Researcher: The target is a tetratricopeptide repeat protein from Vibrionaceae, and the site is a mostly helical surface.

Target sequence: MLRSKDIELLLVHAALQVQYQKPEHAISILDAVLEIEPQHKEAMQTLAVACLQSGRYTRAIEVCEHLLKSDLHPDSAGLWFCLSQARWKQNDVDGARQAHRRYLQSLNSESHE

Starting nanobody: EVQLVESGGGVVQPGRSLRLSCAASGFTFSDYWMHWVRQAPGKGLEWIGNIYYDGGTEYNPSLKSLVTISRDDSTNTLYLQMNSLRAEDTAIYYCARVSIQFDGFRIRPFESWGKGTLVTVSS

Predicted structure:
Amino acid sequence: MLRSKDIELLLVHAALQVQYQKPEHAISILDAVLEIEPQHKEAMQTLAVACLQSGRYTRAIEVCEHLLKSDLHPDSAGLWFCLSQARWKQNDVDGARQAHRRYLQSLNSESHE
Amino acid sequence: EVQLVESGGGVVQPGRSLRLSCAASGFTFSDYWMHWVRQAPGKGLEWIGNIYYDGGTEYNPSLKSLVTISRDDSTNTLYLQMNSLRAEDTAIYYCARVSIQFDGFRIRPFESWGKGTLVTVSS
């Protein structure tokens, strides 16, 4: 209860740091959260965005790949798109295009109306 | 804020070529991948292709030989060149920007669309 409430407050704070374009602050918070709960899916998603914002593309790739291999994330389109962006920035153009095609496939299966 | 305005549509004869434009404003155009999509009357959306911010392209395999996407980052303009137009190419043509939207604790793609430009291929 107390630790769960503390995690929720930290995640709200980290999400606000991402929204205000302060990714380094968000990463610091999220690193602490993930030391306590290493498989926290919302923390990892926020971390992927923060890493992309801060130019930490290798780490963004690792987090996105981890999330995509797990059953913890029900919506994969955003993760494929994020992965494609990070791979492109790392000069992995073929890998970026592959992830982008998976993003397009996710939209077809989920309908984008 | 974000605005995408397609132009260049109209009535065109079969076999002719047409170039559509998409004027972008309200964002840093050179930082985004861009898409073209079309919708024929009474049909679903058909993805035409995309262009990466380095100028590389991907196309729907069924349209690959008929279309070319290009961009001019100095004028914030996206282009669609269509060749050898046929009646089945009659559609509303849209440009779209895709970005990452952070929804609290979830990553979601967010698509911004123009209002479209109508191309009618008719003799």
């Amino acid at each position: 209860m107390l630790r769960s409430k503390d995690i929720e407050l930290l995640l709200v704070h980290a999400a606000l740091q991402v929204q205000y374009q302060k990714p380094e602050h968000a990463i610091s918070i999220l690193d602490a959260v993930l030391e306590i709960e290493p498989q926290h899916k919302e923390a990892m998603q926020t971390l992927a965005v923060a890493c992309l914002q801060s130019g930490r593309y290798t780490r963004a790739i690792e987090v996105c790949e981890h999330l995509l291999k797990s059953d913890l994330h029900p919506d994969s389109a955003g993760l494929w798109f994020c992965l494609s962006q990070a791979r492109w920035k790392q000069n992995d153009v073929d890998g970026a295009r592959q992830a982008h095609r998976r993003y397009l496939q996710s939209l077809n299966s989920e309908s984008h109306e | 804020e974000v605005q995408l305005v397609e132009s260049g549509g109209g009535v065109v004869q079969p076999g002719r070529s047409l170039r559509l434009s998409c004027a972008a404003s309200g964002f840093t155009f050179s930082d985004y991948w861009m898409h073209w999509v079309r919708q024929a009357p009474g049909k679903g959306l058909e993805w035409i292709g995309n262009i990466y911010y380095d100028g590389g392209t991907e196309y729907n395999p069924s349209l690959k030989s008929l279309v070319t996407i290009s961009r001019d980052d100095s004028t914030n303009t996206l282009y669609l060149q269509m060749n050898s137009l046929r009646a089945e190419d009659t559609a509303i043509y849209y440009c779209a920007r895709v970005s990452i939207q952070f929804d609290g604790f979830r990553i979601r793609p967010f698509e911004s669309w123009g209002k479209g430009t109508l191309v009618t291929v008719s003799s």

How should I read the results?

Modeller: All structures and changes in binding are computed, not measured. Each design is compared with the working design, the best so far. Numbering is sequential along each chain, and mutations are always in the nanobody.

Researcher: What does G104L do in CDR3?

Modeller: The glycine grazes target A15. Leucine is predicted to strengthen binding and is kept. It only brushes target A15 and Q19, but its neighbours gain contacts, so it may help by settling the loop.

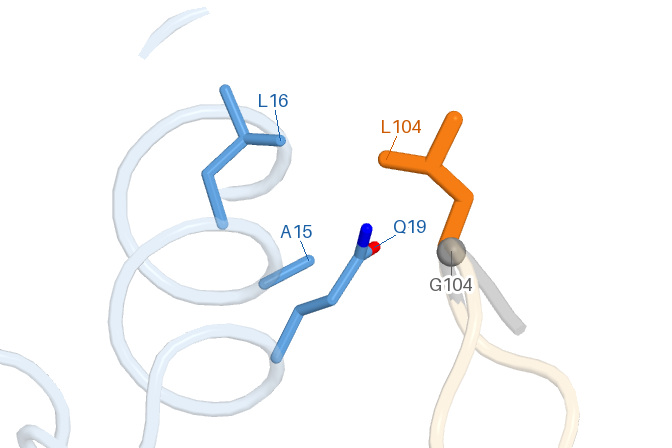
G104L near target A15 and Q19, with the old residue gray, the new orange and the target's blue. Each close-up shows one of several predicted models, with close polar atoms joined by dashes; some don't hold up in repeat predictions, and the text doesn't count them.

Researcher: And F102H?

Modeller: This CDR3 phenylalanine rests against target A15, V18, T46 and V49. Computed binding drops sharply, with no reliable pose. Histidine is probably too polar for this patch.

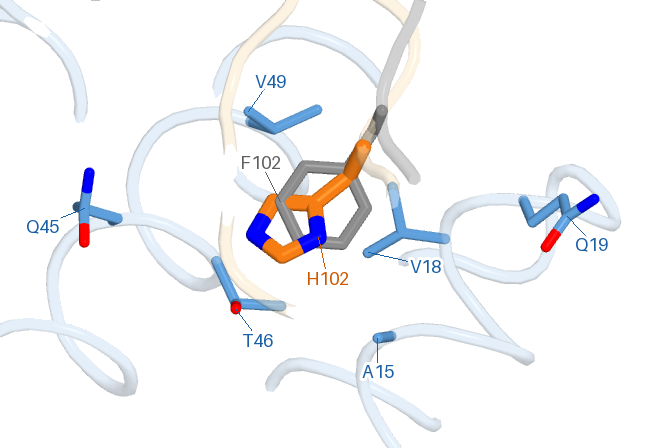
F102H beside target A15, V18, T46 and V49.

Researcher: What about L104G with F105G?

Modeller: Beside the lightly engaged leucine, F105 covers target L11, V12, A15 and E42. The pair underperforms in silico. Both glycines merely skim the target, suggesting lost packing and a looser CDR3.

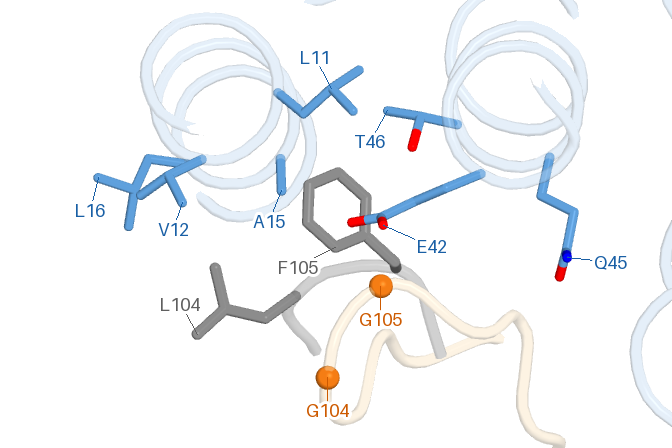
L104G and F105G near target L11, V12, A15 and E42.

Researcher: And F105R?

Modeller: Besides that packing, F105 hydrogen-bonds through its backbone to target Q45. Arginine is computed to be unfavorable, and the pose is uncertain. Its charge may suit the largely nonpolar patch poorly.

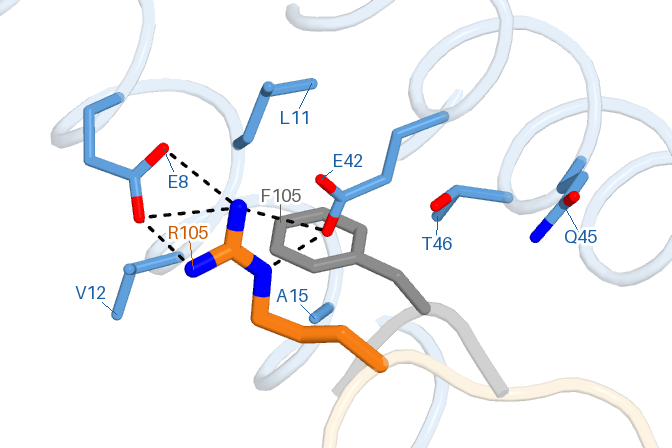
F105R near target L11, A15, E42 and Q45.

Researcher: How do W33Y, D54T and V98K fare together?

Modeller: CDR1's W33 meets target S84, W88 and H100, CDR2's D54 meets target W88 and R97, and CDR3's V98 meets target F81. The trio is predicted to destabilize the complex greatly. No dependable pose emerges, and no mutation can be singled out.

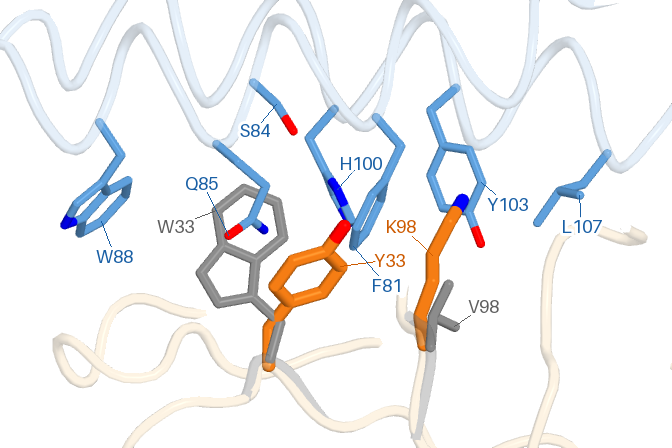
W33Y and V98K, laid onto the earlier pose, near target F81, W88 and H100.

Researcher: What about E58D with E111R?

Modeller: E58 in CDR2 forms a salt bridge with target R101, while E111 in CDR3 grazes target Y103 and L107. Computed binding goes up, and both join the working design. The shorter D58 keeps the bridge, R111 stays peripheral, and nanobody N50 gains packing against target H100. These contacts don't clearly explain the gain.

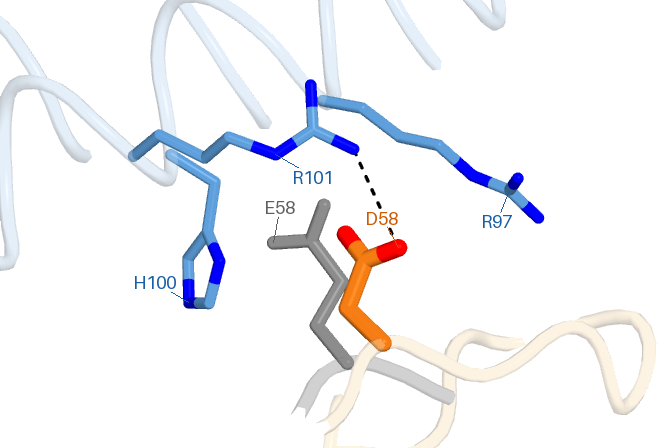
E58D beside target R97, H100 and R101.

Researcher: And V98E, I107Y and F110K in CDR3?

Modeller: V98 touches target F81, I107 lies against target Q45, V49, G78 and L79, and F110 has no lasting partner. This design strongly outperforms in silico and becomes the working design. E98 hydrogen-bonds to target Y103 and Y107 to the backbone of target Q45, while K110 stays free. The pose shifts, and nanobody T57 and D58 engage target R97. Adding hydrogen bonds to existing packing plausibly helps.

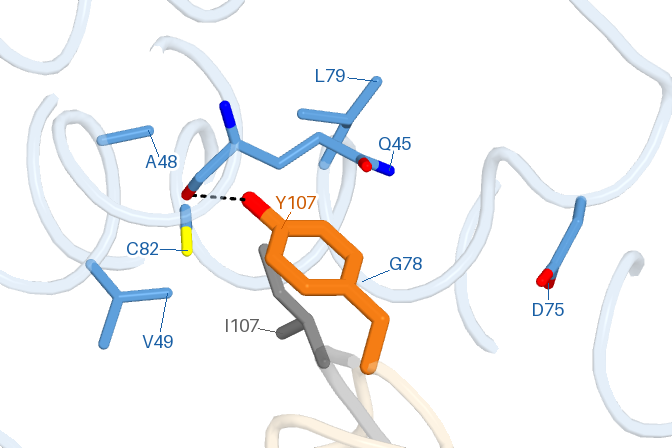
I107Y among target Q45, V49, G78 and L79.

Researcher: What does S99T do?

Modeller: This CDR3 serine only brushes target F81. Threonine is predicted to weaken binding greatly, leaving no trustworthy pose. Contacts don't explain it, though branching might distort the loop.

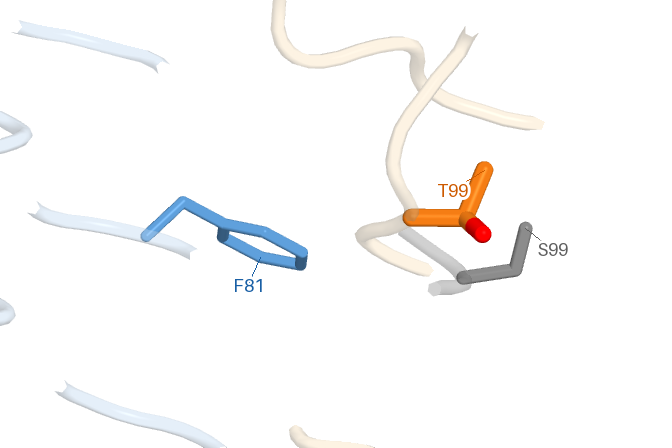
S99T beside target F81.

Researcher: And D54I?

Modeller: D54 leans on target W88. Computed binding falls steeply, and the pose is unresolved. That contact explains little, but CDR2 may need aspartate for its shape or charge.

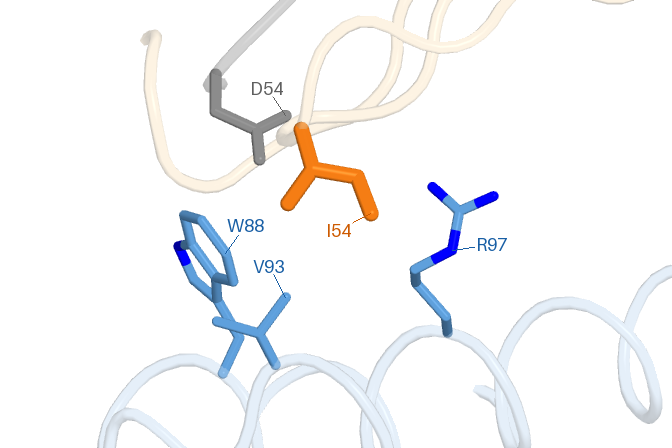
D54I near target W88, V93 and R97.

Researcher: How about W33Y with Y107Q?

Modeller: W33 spans target S84, Q85, W88 and H100, and Y107 supplies the packing and hydrogen bond described earlier. The pair is computed to be highly unfavorable. Y33 hydrogen-bonds to target S84 but loses target W88, and Q107 retains only target Q45. Lost aromatic surface at either position could be responsible.

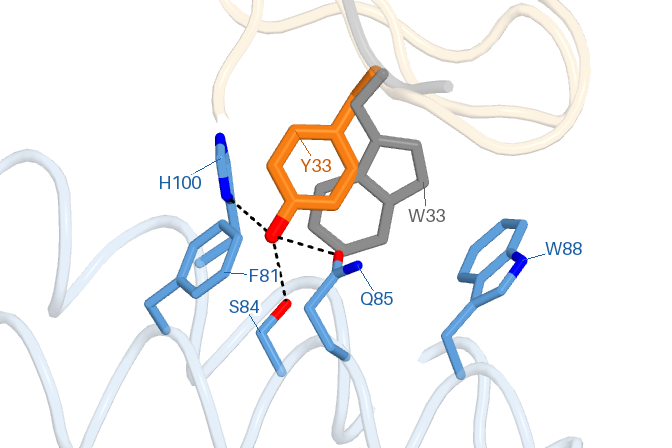
W33Y beside target S84, Q85, W88 and H100.

Researcher: And G56I with L104I?

Modeller: G56 in CDR2 has no steady partner, and nanobody L104 now sits on target A15, V18 and V49. Computed binding goes down. Yet I56 reaches target R97 and I104 gains contacts. Nanobody T57 and D58 lose their bonds to target R97, so the added packing may cost more valuable polar interactions.

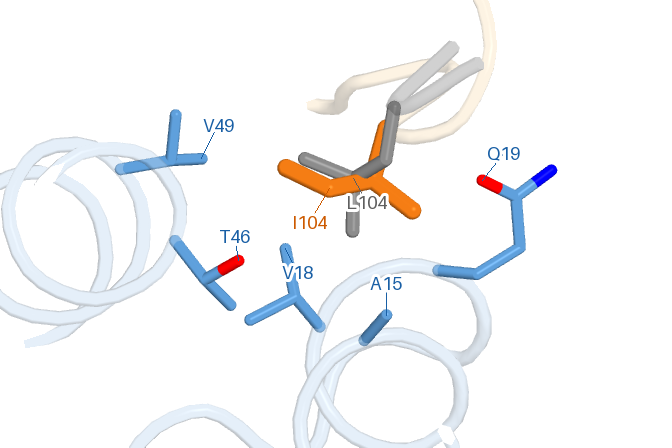
L104I among target A15, V18, Q19 and V49.

Researcher: What does E98V do?

Modeller: E98 lies against target F81 and Y103, hydrogen-bonding to the latter. Restoring valine is predicted to weaken binding sharply. It keeps only target F81, and nanobody I100 loses contacts too. This isolates the glutamate's value, which probably comes from its reach and hydrogen bond.

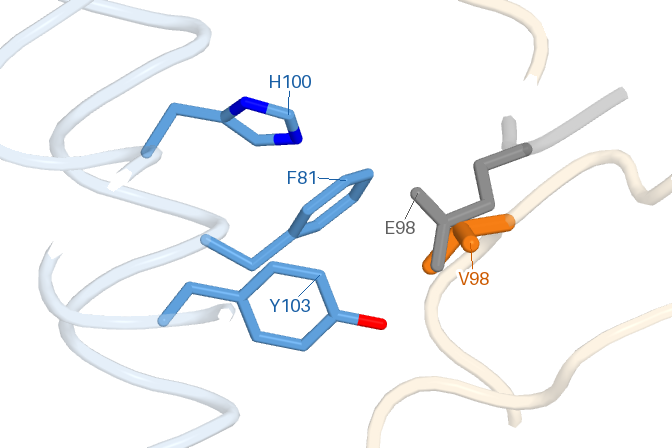
E98V beside target F81, H100 and Y103.

Researcher: And Y52W, Y107W and P109W?

Modeller: CDR2's Y52 contacts target W88, R97 and H100. In CDR3, Y107 sits by target Q45 and V49, and P109 on target F81 and Y103. The design badly underperforms in silico, without a credible pose. The tryptophans may overcrowd the interface.

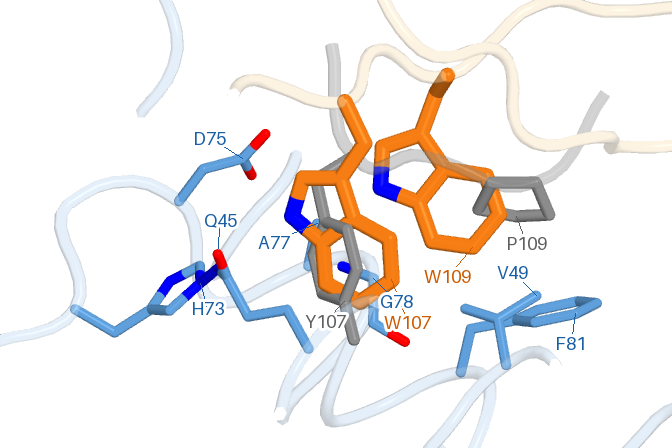
Y107W and P109W near target Q45, V49, G78 and F81.

Researcher: What about H35Q, N50R and D58E?

Modeller: CDR1's H35 grazes target H100 and L104, N50 touches target H100, and D58 bridges to target R97 and R101. Together they are predicted to destabilize the complex severely. The pose shifts, Q35 disengages, R50 meets target H100 and L104, and E58 bridges only to target R101. The bulky arginine may displace CDR2, but its effect isn't isolated.

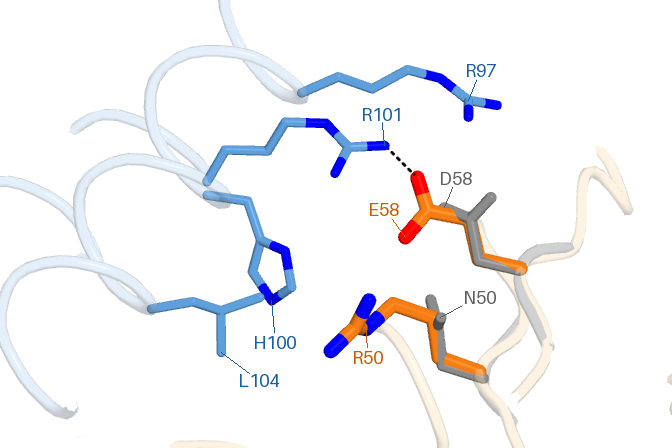
D58E and N50R near target R97, H100 and R101, with the old binder laid onto the new pose.

Researcher: And I100D?

Modeller: I100 in CDR3 nestles against target L52, Q53 and Q85, with a backbone hydrogen bond to that Q53. Computed binding plunges. Aspartate holds no lasting contact, probably because burying its charge is costly.

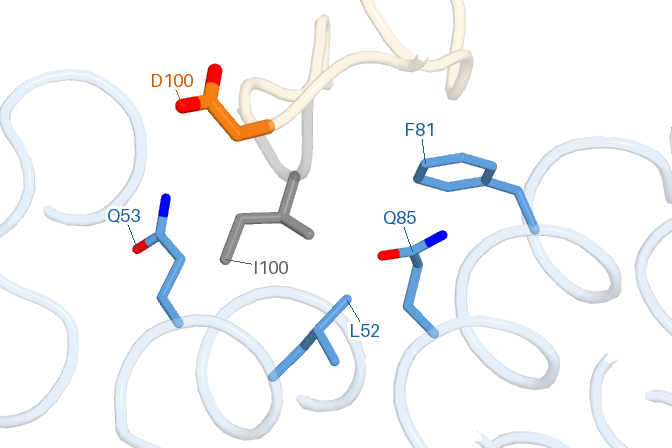
I100D near target L52, Q53 and Q85.

Researcher: How does S99G with F102L fare?

Modeller: S99 skims target F81, while F102 now rests on target V49, G78, F81 and C82. The pair is computed to be strongly unfavorable. L102 misses target C82, and nanobody I100 lets go of target L52 and Q53. A smaller side chain, a floppier loop or both could explain it.

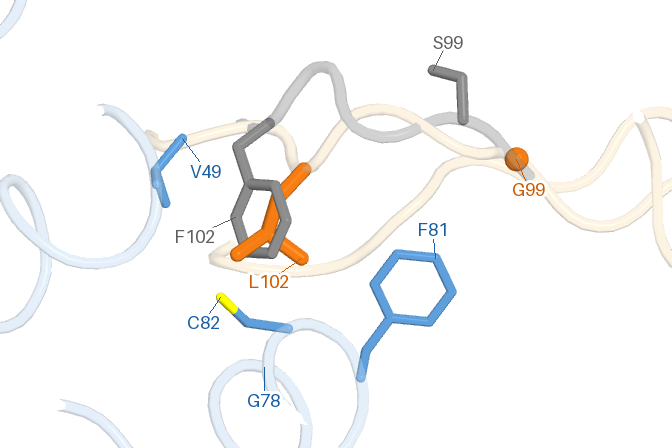
F102L and S99G near target V49, G78, F81 and C82.

Researcher: And I100F with R108Y?

Modeller: I100 holds target L52, Q53 and Q85, and CDR3's R108 forms salt bridges with target D75 and E110. Predicted binding weakens greatly. F100 moves to target F81, and Y108 has no steady partner. Both poor fit and lost charge pairing are plausible causes.

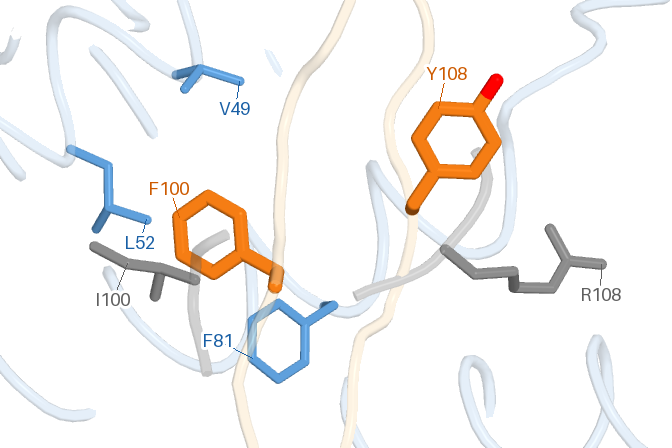
I100F and R108Y with target V49, L52 and F81, the old binder laid onto the new pose.

Researcher: Which design is best overall?

Modeller: The one carrying E58D, V98E, G104L, I107Y, F110K and E111R. It far outperforms the start in silico, with a confidently predicted interface.

Final sequence: EVQLVESGGGVVQPGRSLRLSCAASGFTFSDYWMHWVRQAPGKGLEWIGNIYYDGGTDYNPSLKSLVTISRDDSTNTLYLQMNSLRAEDTAIYYCARESIQFDLFRYRPKRSWGKGTLVTVSS

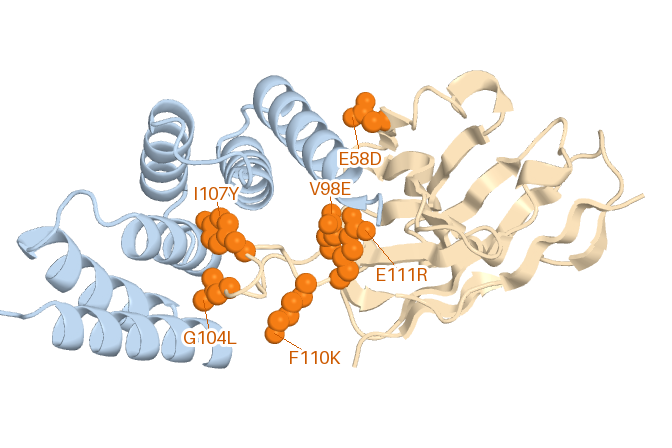
The final complex, with the target pale blue, the binder pale orange and side chains that differ from the start as orange spheres.

Researcher: What does this target want from a binder?

Modeller: The predictions favor a CDR3 that lays hydrophobic side chains across the helices: isoleucine at 100 by target L52, phenylalanine at 102 by target F81, and leucine at 104 by target A15 and V18. They also favor side chains that both pack and hydrogen-bond, most clearly glutamate at 98 against target Y103.

With evidence only from combined mutations, they favor tyrosine at 107 by target Q45, the aromatics W33 and Y52 by target W88 and H100, and complementary charges: D58 for target R97 and R101, and R108 for target D75 and E110.

They argue against aspartate at 100, histidine at 102, arginine at 105, threonine at 99 and isoleucine at 54, and suggest caution with extra bulk that displaces existing hydrogen bonds and salt bridges.